# Reading an antibody interface with isopropylmalate synthase

The starting design is an antibody Fv whose heavy and light loops sit against helices and loops of isopropylmalate synthase from an unclassified Solibacillus, possibly a single domain of it.

Target: MKGLHVMNKLEWFENFQSMDDRALQKFAKKEDLKFSIEEIQQLRLIFQNASLTWLFSGIPAAELKKAESLIGEKRLKKLRKIIGV

Starting design: VH: EVQLLESGGGLVQPGGSLRLSCAASGFTISDFVMSWVRQAPGKGLEWVSSIFLGDGETYYADSVKGRFTISRDNSKNTLYLQMNSLRAEDTAVYYCARHMEYSDDPELSDSVWGQGTTVTVSS VL: QAVLTQPASLSASPGASASLTCTLRSGVSDLKDDVYWYQQKPGSPPQYLLRYNSDSDKQQGSGVPSRFSGSKDASANAGILLISGLQSEDEADYYCMIVLNFSQVFGGGTKLTVL

Backbone model:
Amino acid sequence: MKGLHVMNKLEWFENFQSMDDRALQKFAKKEDLKFSIEEIQQLRLIFQNASLTWLFSGIPAAELKKAESLIGEKRLKKLRKIIGV
Amino acid sequence: EVQLLESGGGLVQPGGSLRLSCAASGFTISDFVMSWVRQAPGKGLEWVSSIFLGDGETYYADSVKGRFTISRDNSKNTLYLQMNSLRAEDTAVYYCARHMEYSDDPELSDSVWGQGTTVTVSS
Amino acid sequence: QAVLTQPASLSASPGASASLTCTLRSGVSDLKDDVYWYQQKPGSPPQYLLRYNSDSDKQQGSGVPSRFSGSKDASANAGILLISGLQSEDEADYYCMIVLNFSQVFGGGTKLTVL
């Protein structure tokens, strides 16, 4: 899989929906983000209702709070920058 | 206070070019989806173009694709619309708009619009 | 054929309610995401009123009176703006908007007259 900078947002959204947990972990590590497999699985649950409107409006507050509790402020800020939300 | 101020409108002949500017204050434009929306005299609102946060991916209405280019200069906190090959049907008030965020912060959760700048394409 | 259809005009009395519809053409998609509403008075830019997706997923614009509210009619594939307790200053044009893929699509607008 190519890095985020070479895919449009729709392709990125669809690829992240289809990647397995290990692939996501390896991709995040390439971006200097270290997640456990358990954190990846919990992030999928937190973001299970994601839609293309999140690319316009960002992550809703409830989901954002859950993600921050799981992975901390520093990793969340970097994740948001990578995915563009 | 969040504000958007458009400029650069005017009278231009068909086939001509014009560049619109939108100066933003009170927020960072690269953190939001920014758009141009136009309104022809006596008509409704028509989306023209958007530029997304992050890498700045751009999207255009079919009616302007290939003729208009949206861009931003983050150092000046300014959005632009380069309009080429102008046609009479491009005559409109052009609004700069900031899309809302999902947020409890009222400064982020509103869609914000400028006052508009008028483009007239006429012989 | 318009993607989003709004009635061109609507009249209502002061103190009454107005229900403004915004119908997504059935061949395009189901209306499952945010519907955005804007008010525009003569000579002024549009002003954001509210966003509605569901009763648990909505947001009122800053300073927008609570007598403005959103809903949806799934059977009609339509968003609805309800304005209760109509006042003379509510006389304006009203636009709905949806995000469709990466485009924004506006309805044609409804001119609300308060008589």

Binder residues carry H: (heavy) or L: (light), and target residues have no prefix. Numbering is sequential along each chain, not by an antibody scheme.

H:Val33, H:Phe52, H:His99 and L:Val99 surround the target's Phe56, while H:His99 and H:Tyr102 hydrogen-bond to Ser57. H:Glu57 and L:Phe102 reach Lys9. All structures and outcomes here are computed, so each change in binding is a prediction rather than a measurement. Every variant is compared with the working design, the best so far.

## 1. H:M100P, H:S103D and L:D34P

Q: H:Met100 grazes Phe56 and Ser57, L:Asp34 grazes Thr53, and H:Ser103 has no lasting contact. How do two prolines and an aspartate fare?

A: The variant scores below the start and cannot be placed reliably on the target. The prolines may distort their loops, but no swap is isolated.

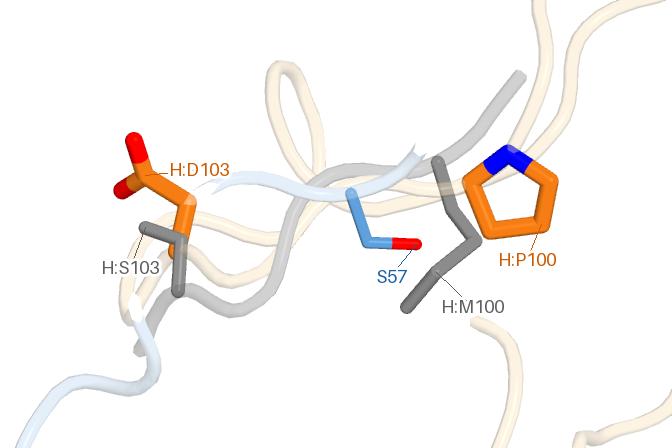
H:S103D and H:M100P overlaid on the earlier pose near Ser57, with old side chains gray, new ones orange and target residues blue. In every panel, a dashed line is a polar contact in that particular model; the description keeps to bonds found in a majority of the models.

## 2. H:E57S

Q: In CDR-H2, H:Glu57 lies against Lys9. What does a shorter, neutral serine do?

A: It scores about level and is not kept. Serine loses Lys9 and H:Leu53 leaves Gly84, while L:Gln104 settles against Phe56. The glutamate appears dispensable here.

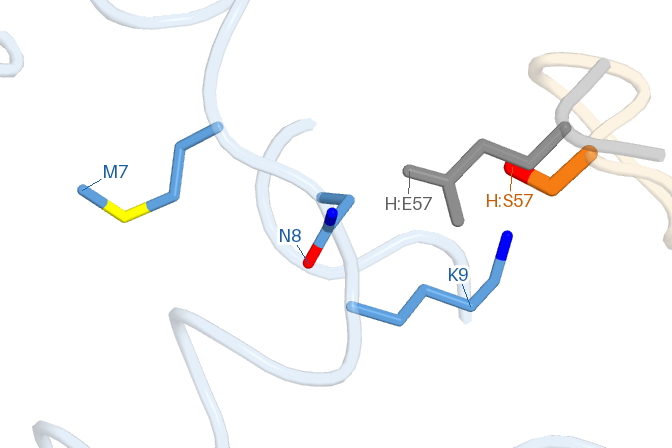
H:E57S with Met7, Asn8 and Lys9.

## 3. L:D34L

Q: L:Asp34 of CDR-L1 just reaches Thr53. What if it becomes leucine?

A: This scores below the working design, with no dependable pose. A small polar side chain may suit Thr53 or support the loop, though so light a contact explains little.

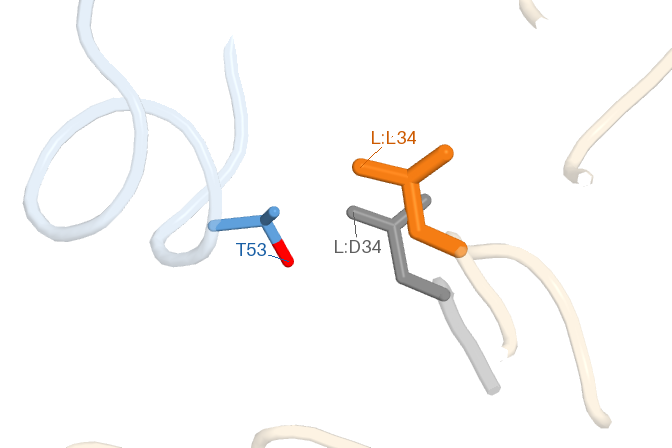
L:D34L beside Thr53.

## 4. H:L53M and L:Q104L

Q: H:Leu53 rests on Gly84 and Val85, and L:Gln104 in CDR-L3 brushes Phe56. How do methionine and leucine compare?

A: The pair scores above the working design and is carried forward. L:Leu104 packs against Phe56, H:Met53 only skims Leu55, Phe56, Gly58 and Gly84, and L:Asp33 gains a hydrogen bond to Ser51. More nonpolar cover for Phe56 is a plausible reason, although the swaps share the credit.

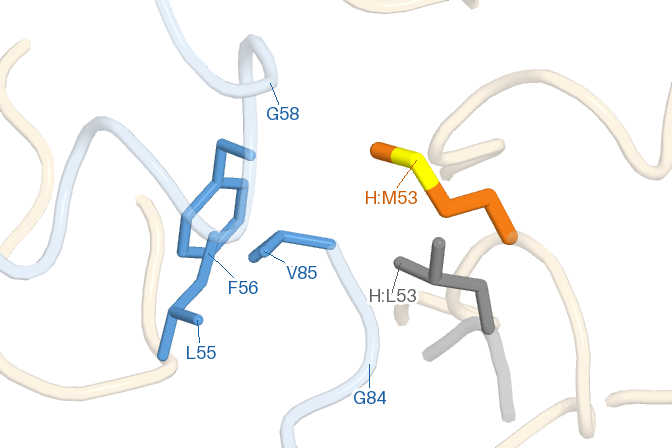
H:L53M with Leu55, Phe56, Gly58, Gly84 and Val85.

## 5. H:F32Y, H:E57S and H:Y102D

Q: H:Phe32 makes no stable contact, and H:Glu57 now forms a salt bridge with Lys9. In CDR-H3, H:Tyr102 lies on Trp54, Ser57, Gly58 and Pro60 and hydrogen-bonds to Thr53 and Ser57. What follows from swapping all three?

A: The variant scores far below the working design, and its placement is uncertain. Since H:E57S was tolerated earlier, losing the tyrosine ring is the leading suspect.

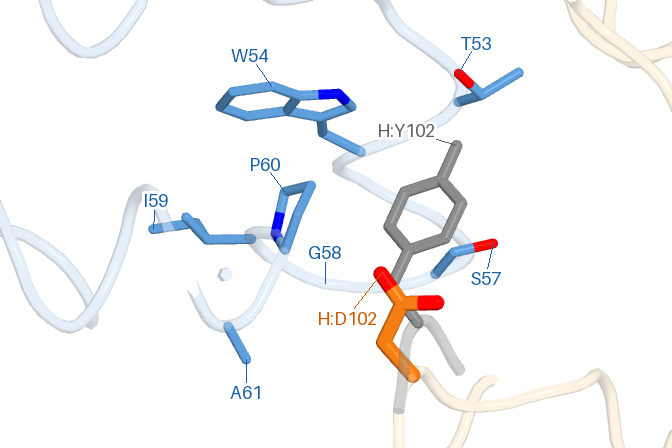
H:Y102D overlaid on the earlier pose, with Thr53 through Ala61.

## 6. H:F52R and H:D55N

Q: In CDR-H2, H:Phe52 presses against Lys9, Leu55 and Phe56, while H:Asp55 grazes Lys9. How do arginine and asparagine do?

A: They score far below the working design, leaving no trustworthy pose. Arginine probably brings unwelcome charge to a nonpolar patch beside Lys9, and asparagine removes a nearby negative charge.

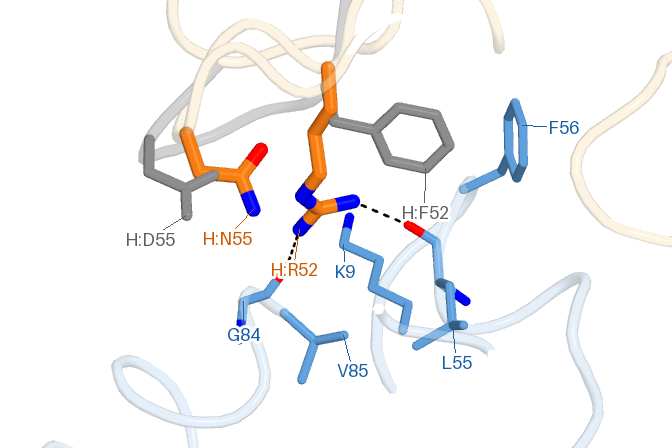
H:F52R and H:D55N with Lys9, Leu55 and Phe56.

## 7. H:S111G and L:F102T

Q: H:Ser111 has no lasting contact, whereas L:Phe102 in CDR-L3 covers Lys9, Leu10 and Leu55. What happens when both shrink?

A: The result scores about even, and neither swap is kept. L:Thr102 only brushes Leu10 and Phe56. New hydrogen bonds, from H:Glu57 to the Lys9 backbone and L:Tyr36 to Ser57, may offset the lost packing.

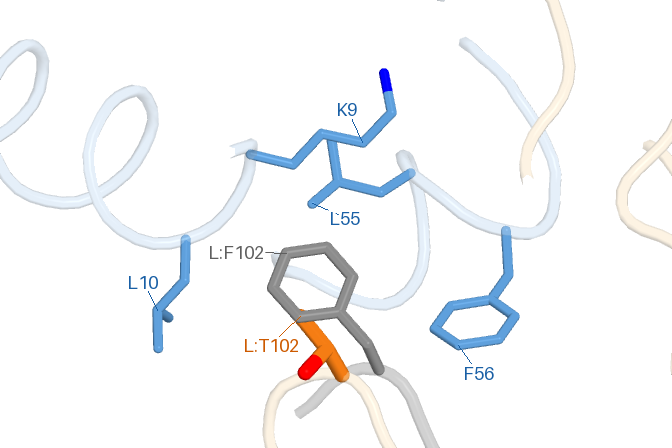
L:F102T with Lys9, Leu10, Leu55 and Phe56.

## 8. H:M100D and H:Y102D

Q: The H:Met100 backbone hydrogen-bonds to Ser57, and H:Tyr102 covers Trp54 and Pro60. How do two aspartates fare?

A: This variant scores far below the working design, without a reliable pose. Short, charged side chains are costly to shield from water and probably cannot replace the ring's packing.

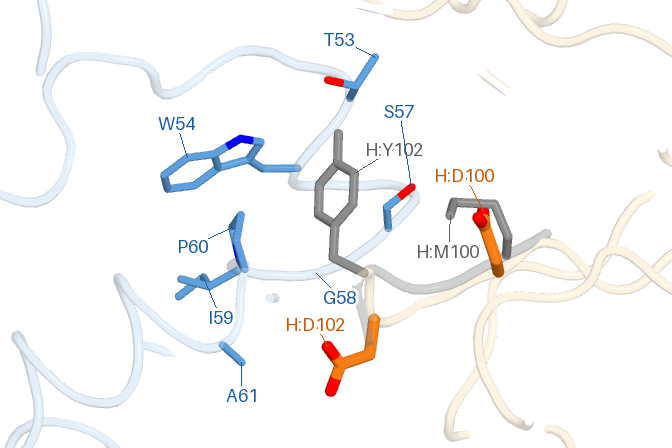
H:Y102D and H:M100D overlaid on the earlier pose, with Thr53 through Ala61.

## 9. H:E101N

Q: H:Glu101 in CDR-H3 leans on Ser57. What does asparagine change?

A: It scores above the working design and is adopted. H:Asn101 hydrogen-bonds to the Ser57 backbone and H:Met53 reaches Val85, though L:Asp33 loses its bond to Ser51. Unlike glutamate, the amide can donate a hydrogen bond, which likely suits this backbone.

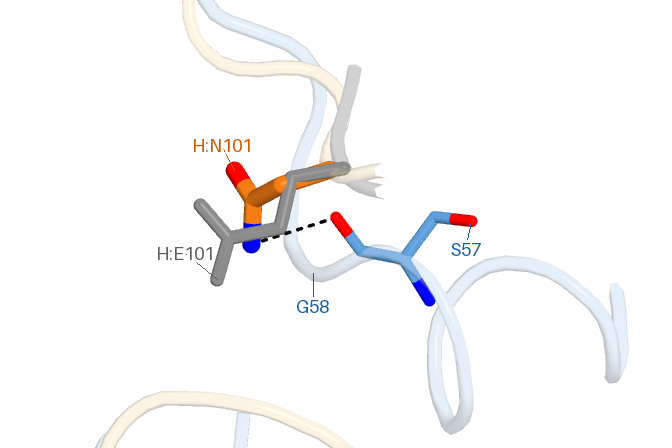
H:E101N beside Ser57 and Gly58.

## 10. L:S103L

Q: L:Ser103 in CDR-L3 lightly touches Phe56. Does leucine make a difference?

A: The variant scores roughly level, so serine stays. Leucine finds no stable contact, suggesting that its bulk misses the target, and H:Met100 loses its backbone bond to Ser57.

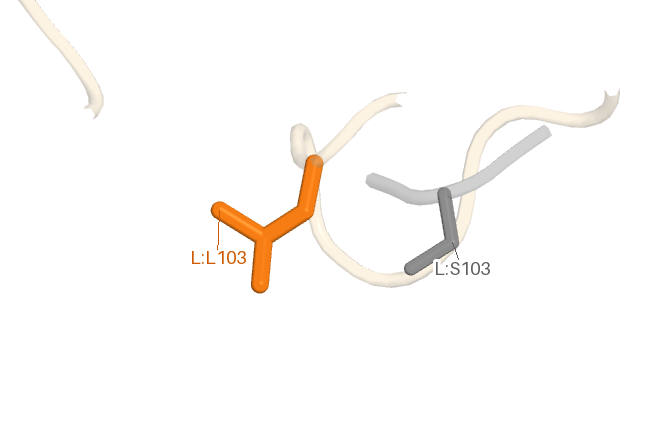
L:S103L, with no target residue close enough to draw.

## 11. H:F52P

Q: H:Phe52 still meets Lys9, Leu55 and Phe56. How does proline compare?

A: Proline scores below the working design. It has no lasting contact, and the H:Glu57 salt bridge disappears along with the bonds from H:Met100 and H:Asn101 to Ser57. H:Tyr102 gains Gly58 and L:Asp33 bonds to Ser51 and Thr53, apparently too little to replace the ring.

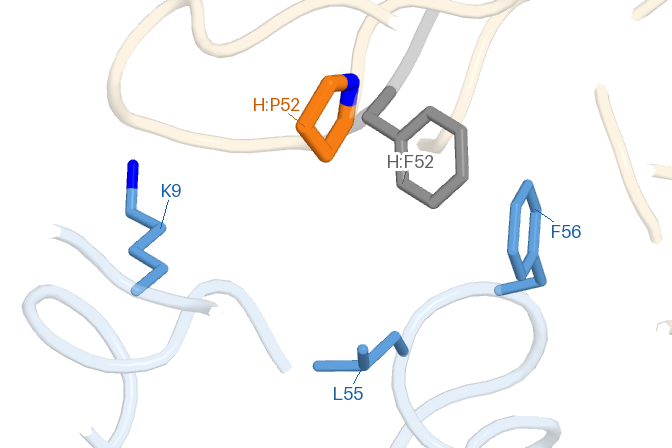
H:F52P with Lys9, Leu55 and Phe56.

## 12. H:N101H, L:D34Y and L:N101W

Q: H:Asn101 bonds to the Ser57 backbone, L:Asp34 rests on Thr53, and L:Asn101 skims Leu52 and Phe56. What do three aromatic rings do?

A: Together they score far below the working design, and no clear pose emerges. Crowding is plausible, but the cause cannot be pinned on one swap.

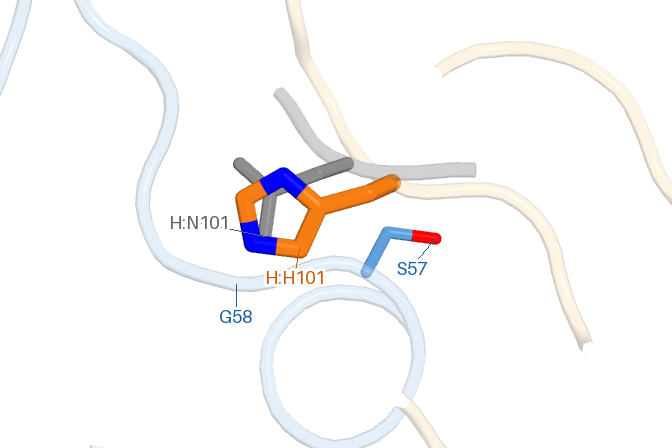
H:N101H beside Ser57 and Gly58.

## 13. L:F102L

Q: L:Phe102 now lies against Leu10 and Leu55. What if leucine replaces it?

A: Leucine scores above the working design and is kept. It packs against Lys9 and Leu10. Given the level result with threonine in variant 7, a medium nonpolar side chain may fit best.

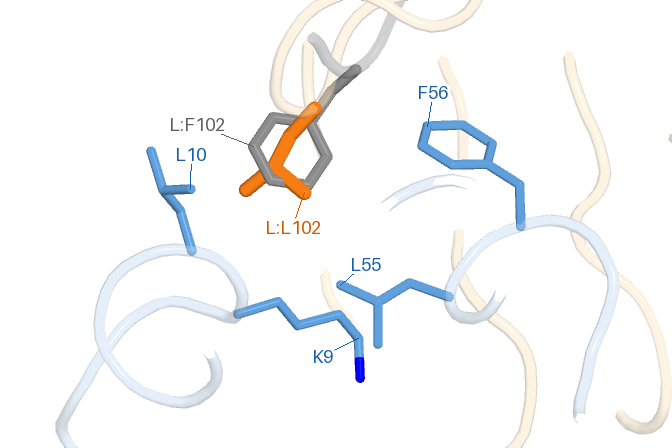
L:F102L with Lys9, Leu10, Leu55 and Phe56.

## 14. H:V33L, L:N53K and L:N101E

Q: H:Val33 in CDR-H1 meets Phe56, L:Asn53 in CDR-L2 has no stable contact, and L:Asn101 in CDR-L3 grazes Leu52 and Phe56. How does this combination fare?

A: It scores above the working design, and all three swaps carry forward. H:Leu33 keeps Phe56, L:Lys53 brushes Asn49 and L:Glu101 lies against Leu10. L:Leu102 adds Asn8, while H:Glu57 loses its salt bridge. Fuller packing may explain the gain, but the separate contributions are unknown.

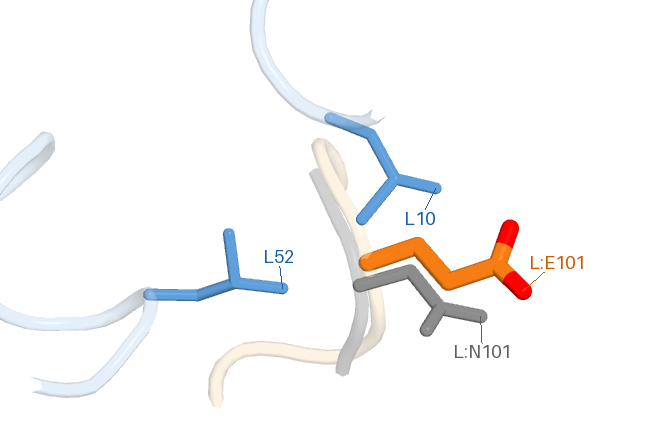
L:N101E with Leu10 and Leu52.

## 15. H:E57S, H:H99E and H:Y102D

Q: H:Glu57 touches Lys9, and H:His99 meets Phe56 and bonds to Ser57. H:Tyr102 covers Thr53, Trp54 and Pro60, with backbone bonds to Ser57 and Ala61. What do a serine and two acids do?

A: The variant scores far below the working design and lacks a dependable pose. It probably sacrifices central packing, like the other variants containing H:Y102D.

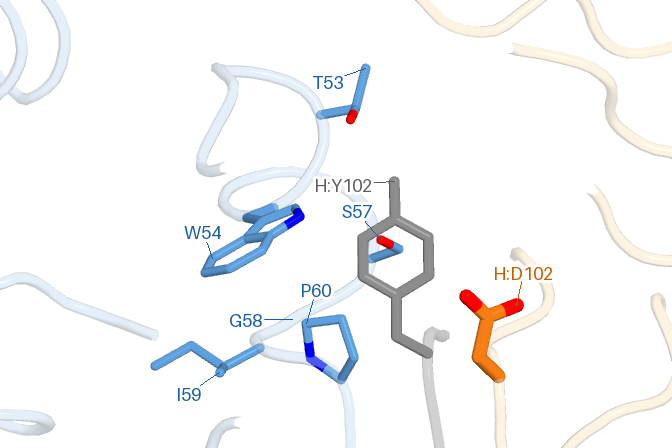
H:Y102D with Thr53, Trp54 and Ser57 through Pro60.

## 16. H:N101S and H:Y102W

Q: H:Asn101 bonds to the Ser57 backbone, and H:Tyr102 bonds to Thr53 while covering Trp54 and Pro60. How do serine and tryptophan compare?

A: The pair scores far below the working design. Serine only grazes Ser57, and tryptophan lies along Ser57 to Pro60 without tyrosine's hydrogen bonds. H:Met100 loses its bond to Ser57, and H:Asp104 loses Ala61 and a salt bridge with Lys65. The larger ring may displace the loop, though losing asparagine could also matter.

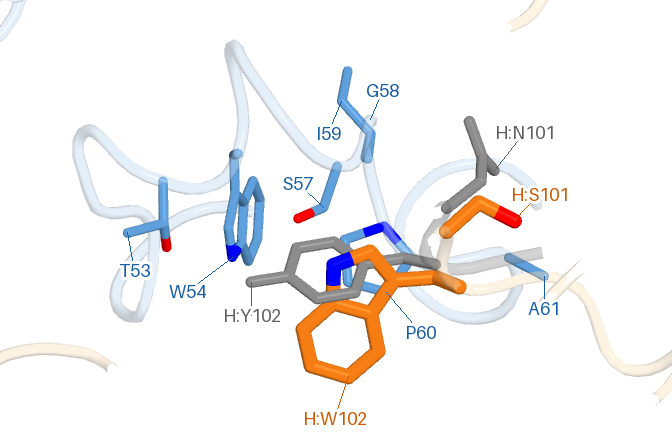
H:Y102W and H:N101S with Thr53, Trp54 and Ser57 through Ala61.

## What this target wants

Variant 14 is the overall best and scores far above the start, with a confidently predicted interface. It carries H:V33L, H:L53M, H:E101N, L:N53K, L:N101E, L:F102L and L:Q104L.

Final design: VH: EVQLLESGGGLVQPGGSLRLSCAASGFTISDFLMSWVRQAPGKGLEWVSSIFMGDGETYYADSVKGRFTISRDNSKNTLYLQMNSLRAEDTAVYYCARHMNYSDDPELSDSVWGQGTTVTVSS VL: QAVLTQPASLSASPGASASLTCTLRSGVSDLKDDVYWYQQKPGSPPQYLLRYKSDSDKQQGSGVPSRFSGSKDASANAGILLISGLQSEDEADYYCMIVLELSLVFGGGTKLTVL

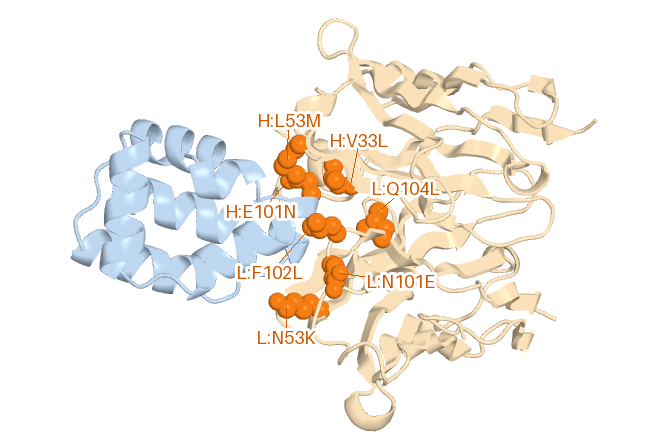
The final complex, with the target pale blue, the binder pale orange and side chains that differ from the start as orange spheres.

The predictions favor nonpolar cover around Phe56, supplied by H:Leu33, H:Phe52, L:Val99 and L:Leu104. Ser57 takes hydrogen bonds from H:His99, the H:Met100 backbone and the neutral amide of H:Asn101, while H:Tyr102 combines ring packing with a bond to Thr53. Near Lys9 and Leu10, the medium-sized L:Leu102 is preferred. H:Asp55 and H:Asp104 add modelled salt bridges to Lys9 and Lys65, though neither is tested alone.

The predictions disfavor proline in place of H:Phe52 and leucine in place of L:Asp34. On the less direct evidence of combined swaps, they also argue against replacing H:Tyr102, putting charged side chains against Phe56, or crowding the interface with extra rings.